# Tuning a minibinder against the acetylase RimI

The binder covers a surface of RimI with two parts: a helical patch of hydrophobic side chains bordered by positive charges, and neighbouring strands and a loop where glutamates sit among aromatic residues and methionines. The target is the ribosomal protein S18 acetylase from Marinococcus, and the 64-residue minibinder meets it mainly through its third helix and the following loop.

Target sequence: MIRLVQEEDYEAVRRVAELTWEHTYKNLIPARTREAFIDAAYSKKMFDVKRGESIFLAAVTESVLIGYINVLQQEEAELAALYVLPEYQRAGWGQKLFDAGMEYISAEKKTVTVYVEEGNTRAEAFYEKQGFRETERFTEMFMATPLKTIKMERGLPR

Starting binder: SEIARMADMIVDSLAEFRERAKDPIEFLKSLDYDELSEEELEDALVLILVLKDMGFYVKFEKEQ

The two are predicted to dock like this:
Amino acid sequence: MIRLVQEEDYEAVRRVAELTWEHTYKNLIPARTREAFIDAAYSKKMFDVKRGESIFLAAVTESVLIGYINVLQQEEAELAALYVLPEYQRAGWGQKLFDAGMEYISAEKKTVTVYVEEGNTRAEAFYEKQGFRETERFTEMFMATPLKTIKMERGLPR
Amino acid sequence: SEIARMADMIVDSLAEFRERAKDPIEFLKSLDYDELSEEELEDALVLILVLKDMGFYVKFEKEQ
Repeated sequence: MIRLVQEEDYEAVRRVAELTWEHTYKNLIPARTREAFIDAAYSKKMFDVKRGESIFLAAVTESVLIGYINVLQQEEAELAALYVLPEYQRAGWGQKLFDAGMEYISAEKKTVTVYVEEGNTRAEAFYEKQGFRETERFTEMFMATPLKTIKMERGLPR
Repeated sequence: SEIARMADMIVDSLAEFRERAKDPIEFLKSLDYDELSEEELEDALVLILVLKDMGFYVKFEKEQ
């Protein structure tokens, strides 16, 4: 089922974030940096901020939290995170999380944006299937391991 | 405003950079990355990643 992230979900959400980041960024971002990011962005304080300030939904099956979505709402909407544990991927959970996340977006928003790392063809294909199109590419060059990012956008049918 | 406050708090934890940081994105763009220590590079990368998680993107454009 898809539901709002609850206070009790802290450890489960943090674990999904850790595992997903390892799986996705193992060859792009050093382990120390990934750990430091998780400590900052998925601290208890930041977890509570996400619960209070953003759309934050969990996928739960057999009482196990196996994925989540986080959508930010500033001027327009941004899909900041959509993660499903590797063993539960390709079973429609990503689609269920995405559909629920889009339904929560405020009616006045006209677009939703997502940023995808270049080379992550599975994620790019997923968002293209949802009607997203590339609008920009840029490099976040700040070390010997640059991050190449694709900005993708979709109109919201409201 | 809450996201901006969080960004300032994170920048403040980068001790060698805190005096210069009124805008964390502009601060990160102003750094001479070739002169940073390995620890300073890691701190800058962590800050970039946290900002990205909060919906703020530091874009580095090569001149031409």

All structures and changes in binding here are computed, not measured. Each variant is compared with the template it is made from, meaning the best design so far. Substitutions are always in the binder.

## 1. L49T/Y57G

Leu49, in the third helix, rests against the target's Trp21, Ile29 and Phe37. Tyr57, in the following loop, hydrogen bonds to RimI's Glu78 and lies against its Tyr115 and Phe138. Predicted affinity falls sharply, and the binder has no reliable placement. Both substitutions remove packing surface, a plausible cause, but their effects cannot be separated.

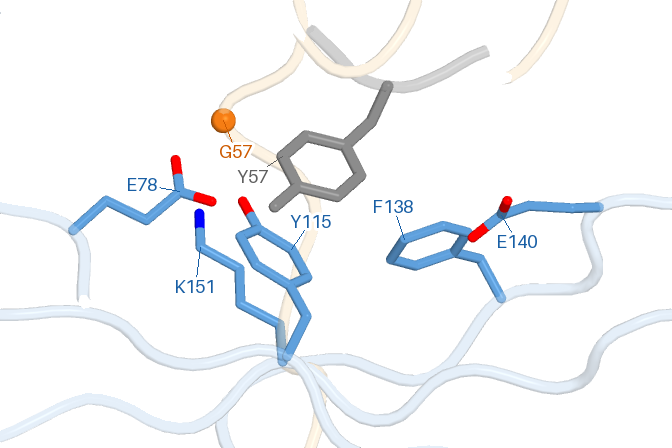
Y57G near target Glu78, Tyr115 and Phe138, overlaid on the template's pose, with the old side chain gray, the new residue orange and the target blue. These views use one predicted model apiece and draw its polar contacts as dashes; the description keeps to bonds found in a majority of the models.

## 2. D53W/Y57V

Asp53, in the third helix, forms a salt bridge with target Lys50 and touches Phe37 and Ala41, while Tyr57 bonds to target Glu78. This variant comes out behind in the prediction, with an uncertain pose. Neither replacement can keep the original polar interaction, which may explain the loss.

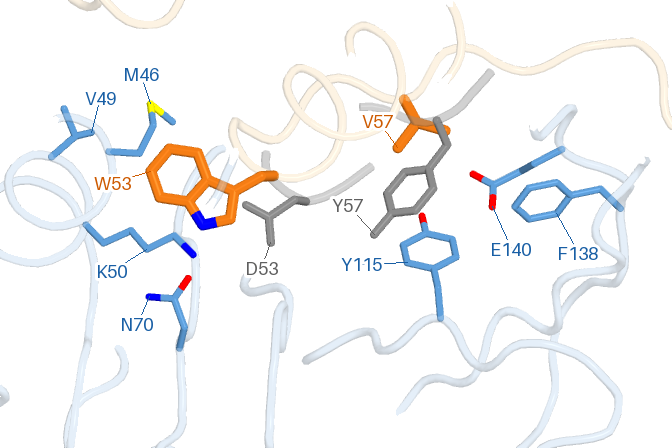
D53W/Y57V with target Met46, Lys50, Tyr115 and Phe138.

## 3. L49F/Y57E

Leu49 grows into an aromatic residue beside RimI's Trp21 and Phe37, and Tyr57, the partner of RimI's Glu78, becomes an acid. The result is a large drop in predicted affinity and no dependable docking. Glutamate is probably repelled by the target's acids, and phenylalanine could also crowd the hydrophobic patch.

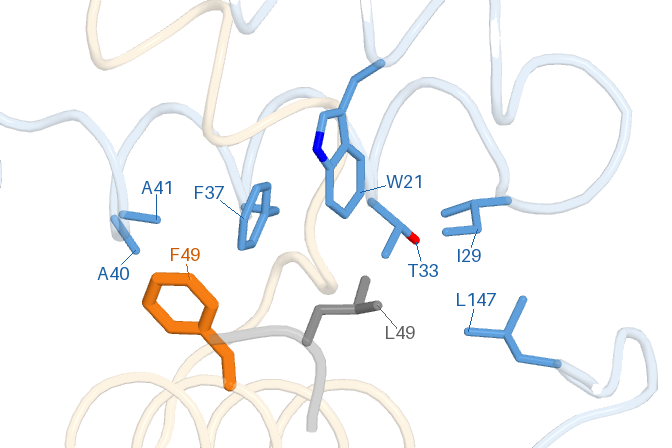
L49F overlaid on the template's pose, among target Trp21, Ile29 and Phe37.

## 4. Y57H/E61K

Tyr57 sits against target Glu78, Tyr115 and Phe138, whereas Glu61, further along the binder's loop, only grazes Phe138. The pair comes out ahead in the prediction and becomes the template.

His57 keeps the tyrosine's partners and adds a hydrogen bond to target Glu140, while Lys61 stays peripheral. Nearby packing shifts too, with binder Ile48 reaching Glu140. A compact polar ring seems suited to bridging two acids beside aromatic residues, although the charge reversal at position 61 could also help near this acidic surface.

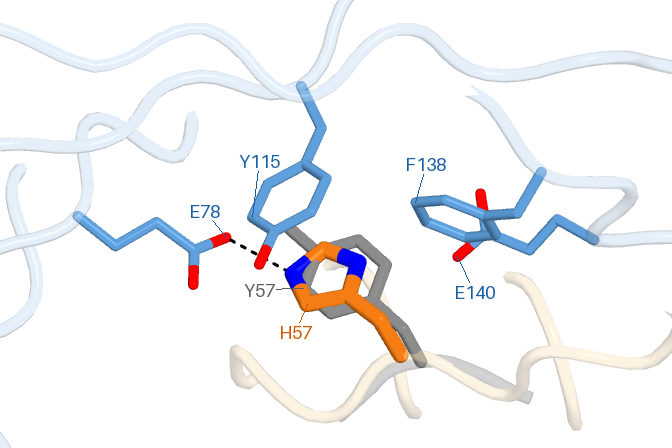
Y57H with target Glu78, Tyr115, Phe138 and Glu140.

## 5. G55Y

Gly55 lies just past the third helix, lightly brushing target Leu72, Gln74 and Glu78. With tyrosine here, predicted affinity falls steeply and no convincing complex forms. There may be too little room for a ring, or the turn may need a backbone shape that glycine adopts most easily.

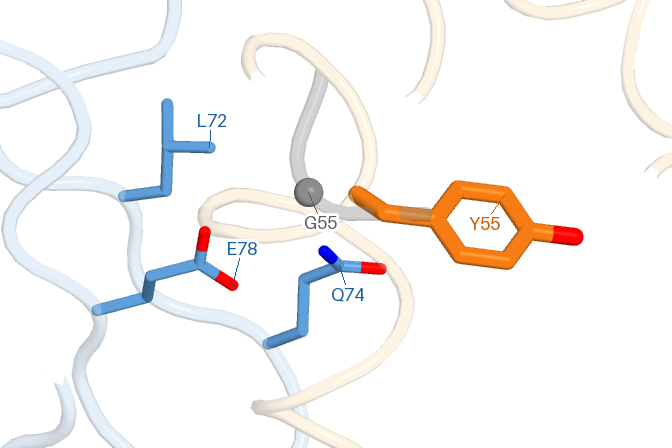
G55Y overlaid on the template's pose, beside target Leu72, Gln74 and Glu78.

## 6. L45I/F56V

Leu45, in the third helix, contacts target Met141 and Met143, and the binder's loop residue Phe56 skims target Gln74. The prediction is essentially level, so the template stays. Ile45 lies against RimI's Thr33 and Met141, Val56 remains marginal, and binder Leu14 and Arg18 pick up contacts without a net benefit. Both substitutions preserve hydrophobic character, which may be enough.

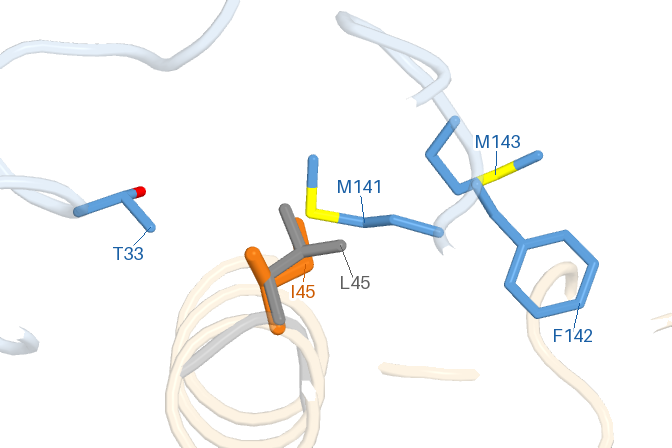
L45I with target Thr33, Met141, Phe142 and Met143.

## 7. M6I

Met6, in the first helix, has no lasting contact with RimI in this template. Predicted affinity hardly moves, and the substitution is not kept. Ile6 likewise finds no steady partner, and the reshuffled packing around target Met141 and Met143 appears to balance out.

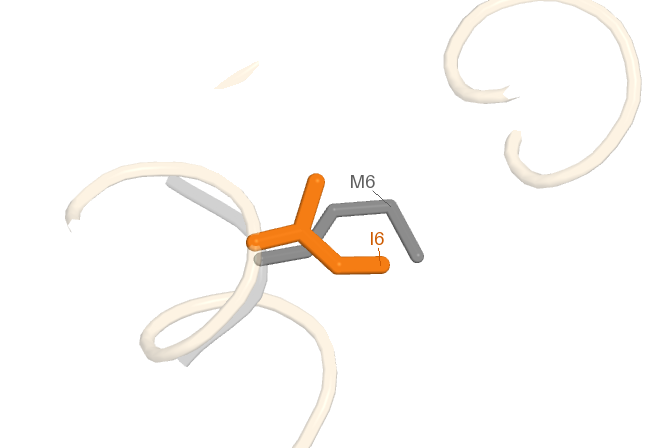
M6I, with no target residue near enough to draw.

## 8. K52E

Lys52 reaches from the third helix to make a salt bridge with target Glu140. The variant comes out far behind in the prediction and cannot be placed with confidence. This single substitution puts an acid opposite an acid, so the likely cause is attraction turned into repulsion.

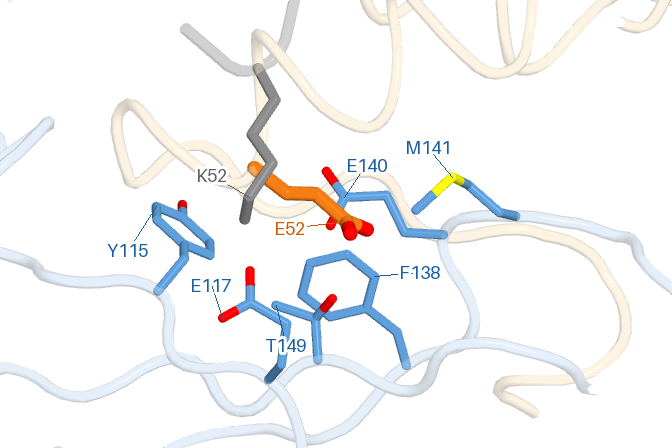
K52E overlaid on the template's pose, near target Glu117, Phe138 and Glu140.

## 9. V46A/M54F

Both positions are in the third helix. Val46 touches target Thr33 and Ala36, while Met54 only just reaches target Met46, Leu72 and Gln74. Predicted affinity rises, making this the new template.

Ala46 still touches Thr33, and Phe54 settles against RimI's Ala41, Met46 and Lys50. Binder Ile10 and Leu14 also engage target Lys45 and Glu53, respectively. The ring plausibly covers surface that methionine leaves exposed, though the smaller residue at position 46 may help the helix seat.

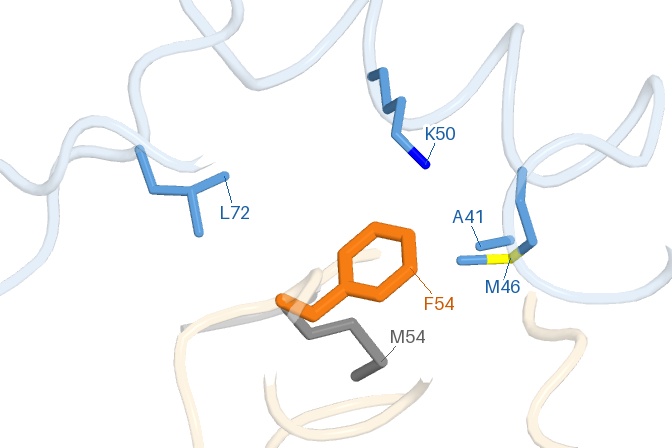
M54F with target Ala41, Met46, Lys50 and Leu72.

## 10. E39W/H57Y

Glu39, early in the third helix, lies against target Arg32, and His57 bonds to target Glu78 beside Tyr115 and Phe138. Predicted affinity falls a long way, leaving no trustworthy pose. Tyr57 is compatible with docking in the starting design, so suspicion falls on replacing an acid with a bulky ring beside arginine. Losing histidine may contribute as well.

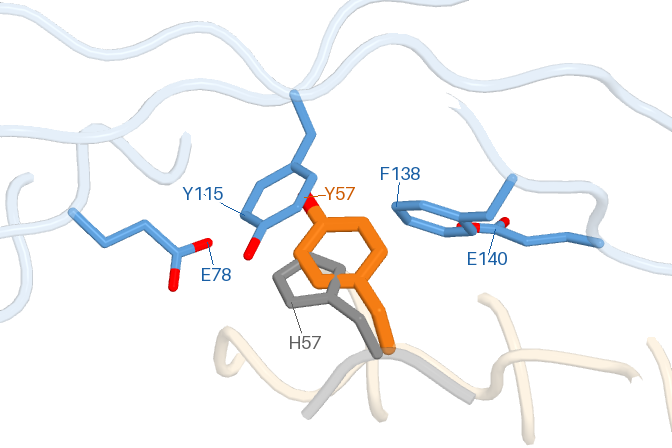
H57Y with target Glu78, Tyr115, Phe138 and Glu140.

## 11. I48V/G55N

Ile48, in the third helix, leans on target Glu140 and Met141, and Gly55 sits at the edge of target Leu72 and Glu78. This pair finishes far behind in the prediction, with its placement unresolved. Given G55Y, losing glycine is a reasonable suspect, but the shorter valine could also weaken packing.

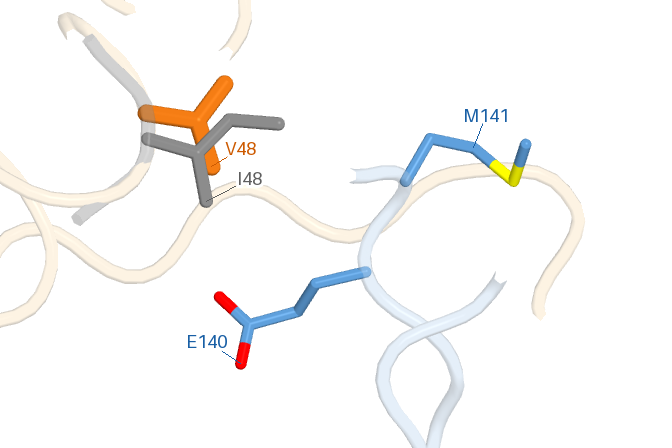
I48V with target Glu140 and Met141.

## 12. G55E

Gly55, in faint contact with target Leu72 and Glu78, now changes alone. Predicted affinity drops heavily, and the pose is unreliable. Repulsion from Glu78 is possible, but uncharged tyrosine fares badly too, so limited space or backbone geometry is the better shared explanation.

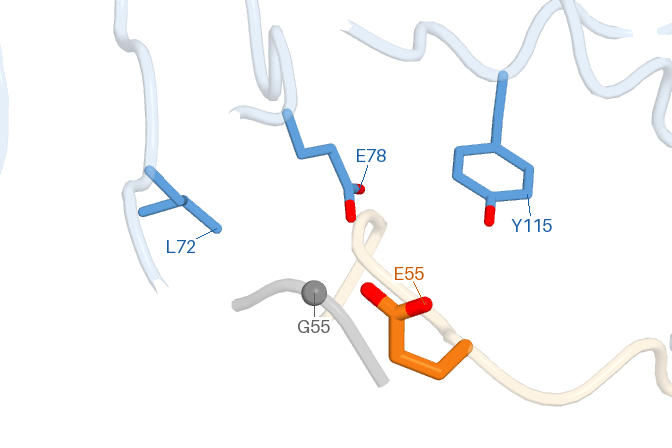
G55E overlaid on the template's pose, near target Leu72, Glu78 and Tyr115.

## 13. P24N

Pro24 sits in the second helix and has no steady partner on RimI. The variant comes out far ahead in the prediction and takes over as the template.

Asn24 has no steady partner either. Elsewhere, binder Met6 and Ile10 gain contacts with target Ala36 and Ala40, while binder Arg18 and Asp53 lose theirs with target Gln74 and Ala41. These shifts do not clearly explain so large a gain. Removing proline's backbone constraint may let the helices settle differently.

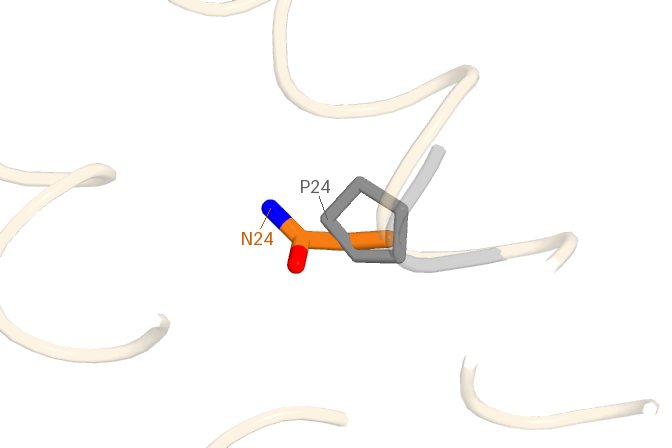
P24N, with no target residue close enough to show.

## 14. L49A

Leu49 occupies the patch formed by target Trp21, Ile29 and Phe37. Predicted affinity is about unchanged, and the template keeps leucine. Ala49 touches target Phe37 and Met141, and binder His57 adds packing against target Glu140. Leucine's bulk thus seems dispensable here. That hints that position 57 matters in variants 1 and 3, although they use a different template and different replacements for Leu49.

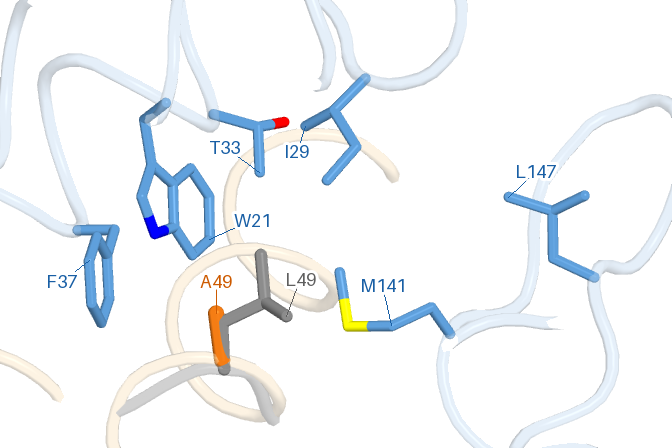
L49A with target Trp21, Ile29, Phe37 and Met141.

## 15. D53P/K59G

Asp53 pairs with target Lys50 and touches Phe37. Lys59, in the binder's loop, pairs with target Glu136 and lies along Phe138. The prediction puts this variant far behind. Both salt bridges vanish, along with several contacts to RimI's helical patch, and new contacts from binder Glu39 and Val50 do not compensate. Proline may also distort the helix, and glycine may loosen the loop.

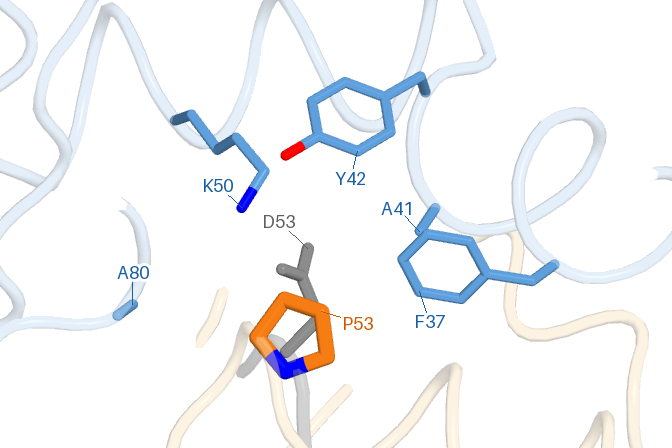
D53P with target Phe37, Ala41 and Lys50.

## 16. E63D

Glu63, near the binder's C terminus, forms a salt bridge with target Lys148. The variant roughly ties in the prediction and is not carried forward. The shorter Asp63 loses the bridge and only brushes target Arg137 and Phe138, suggesting that this ion pair at the chain's end contributes little.

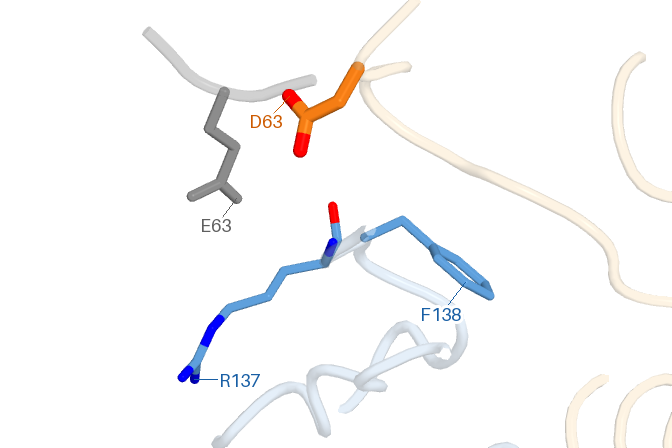
E63D near target Arg137 and Phe138, with the template overlaid on the variant's pose.

## What this surface asks of a binder

The best design is variant 13, carrying P24N/V46A/M54F/Y57H/E61K. It comes out far ahead of the start in the prediction, with a confidently modelled interface.

Final binder: SEIARMADMIVDSLAEFRERAKDNIEFLKSLDYDELSEEELEDALALILVLKDFGFHVKFKKEQ

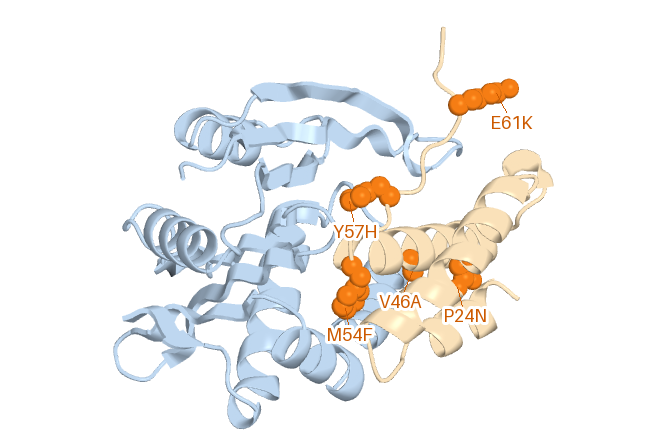
The final complex, with RimI pale blue, the binder pale orange and side chains that differ from the start as orange spheres.

The predictions favor a hydrophobic face on the third helix, with binder positions 45, 46, 48, 49 and 50 covering the region around target Thr33, Phe37 and Met141. Isoleucine is tolerated at 45 and alanine at 49. Alanine at 46 is favored in combination with phenylalanine at 54, which reaches target Met46.

Around that face, they favor complementary polar groups: binder Lys52 and Lys59 opposite target Glu140 and Glu136, and binder acids opposite target Arg32 and Lys50. Of these, only Lys52 is tested alone. His57, introduced together with Lys61, bridges target Glu78 and Glu140, while the unchanged Phe60 makes a backbone hydrogen bond to target Thr139. Away from the interface, asparagine is preferred to proline at 24.

The clearest things to avoid are an acid at 52 and replacing Gly55. Paired substitutions also argue, less directly, against losing the ring at 57, removing the charges at 53 and 59, or putting tryptophan at 39.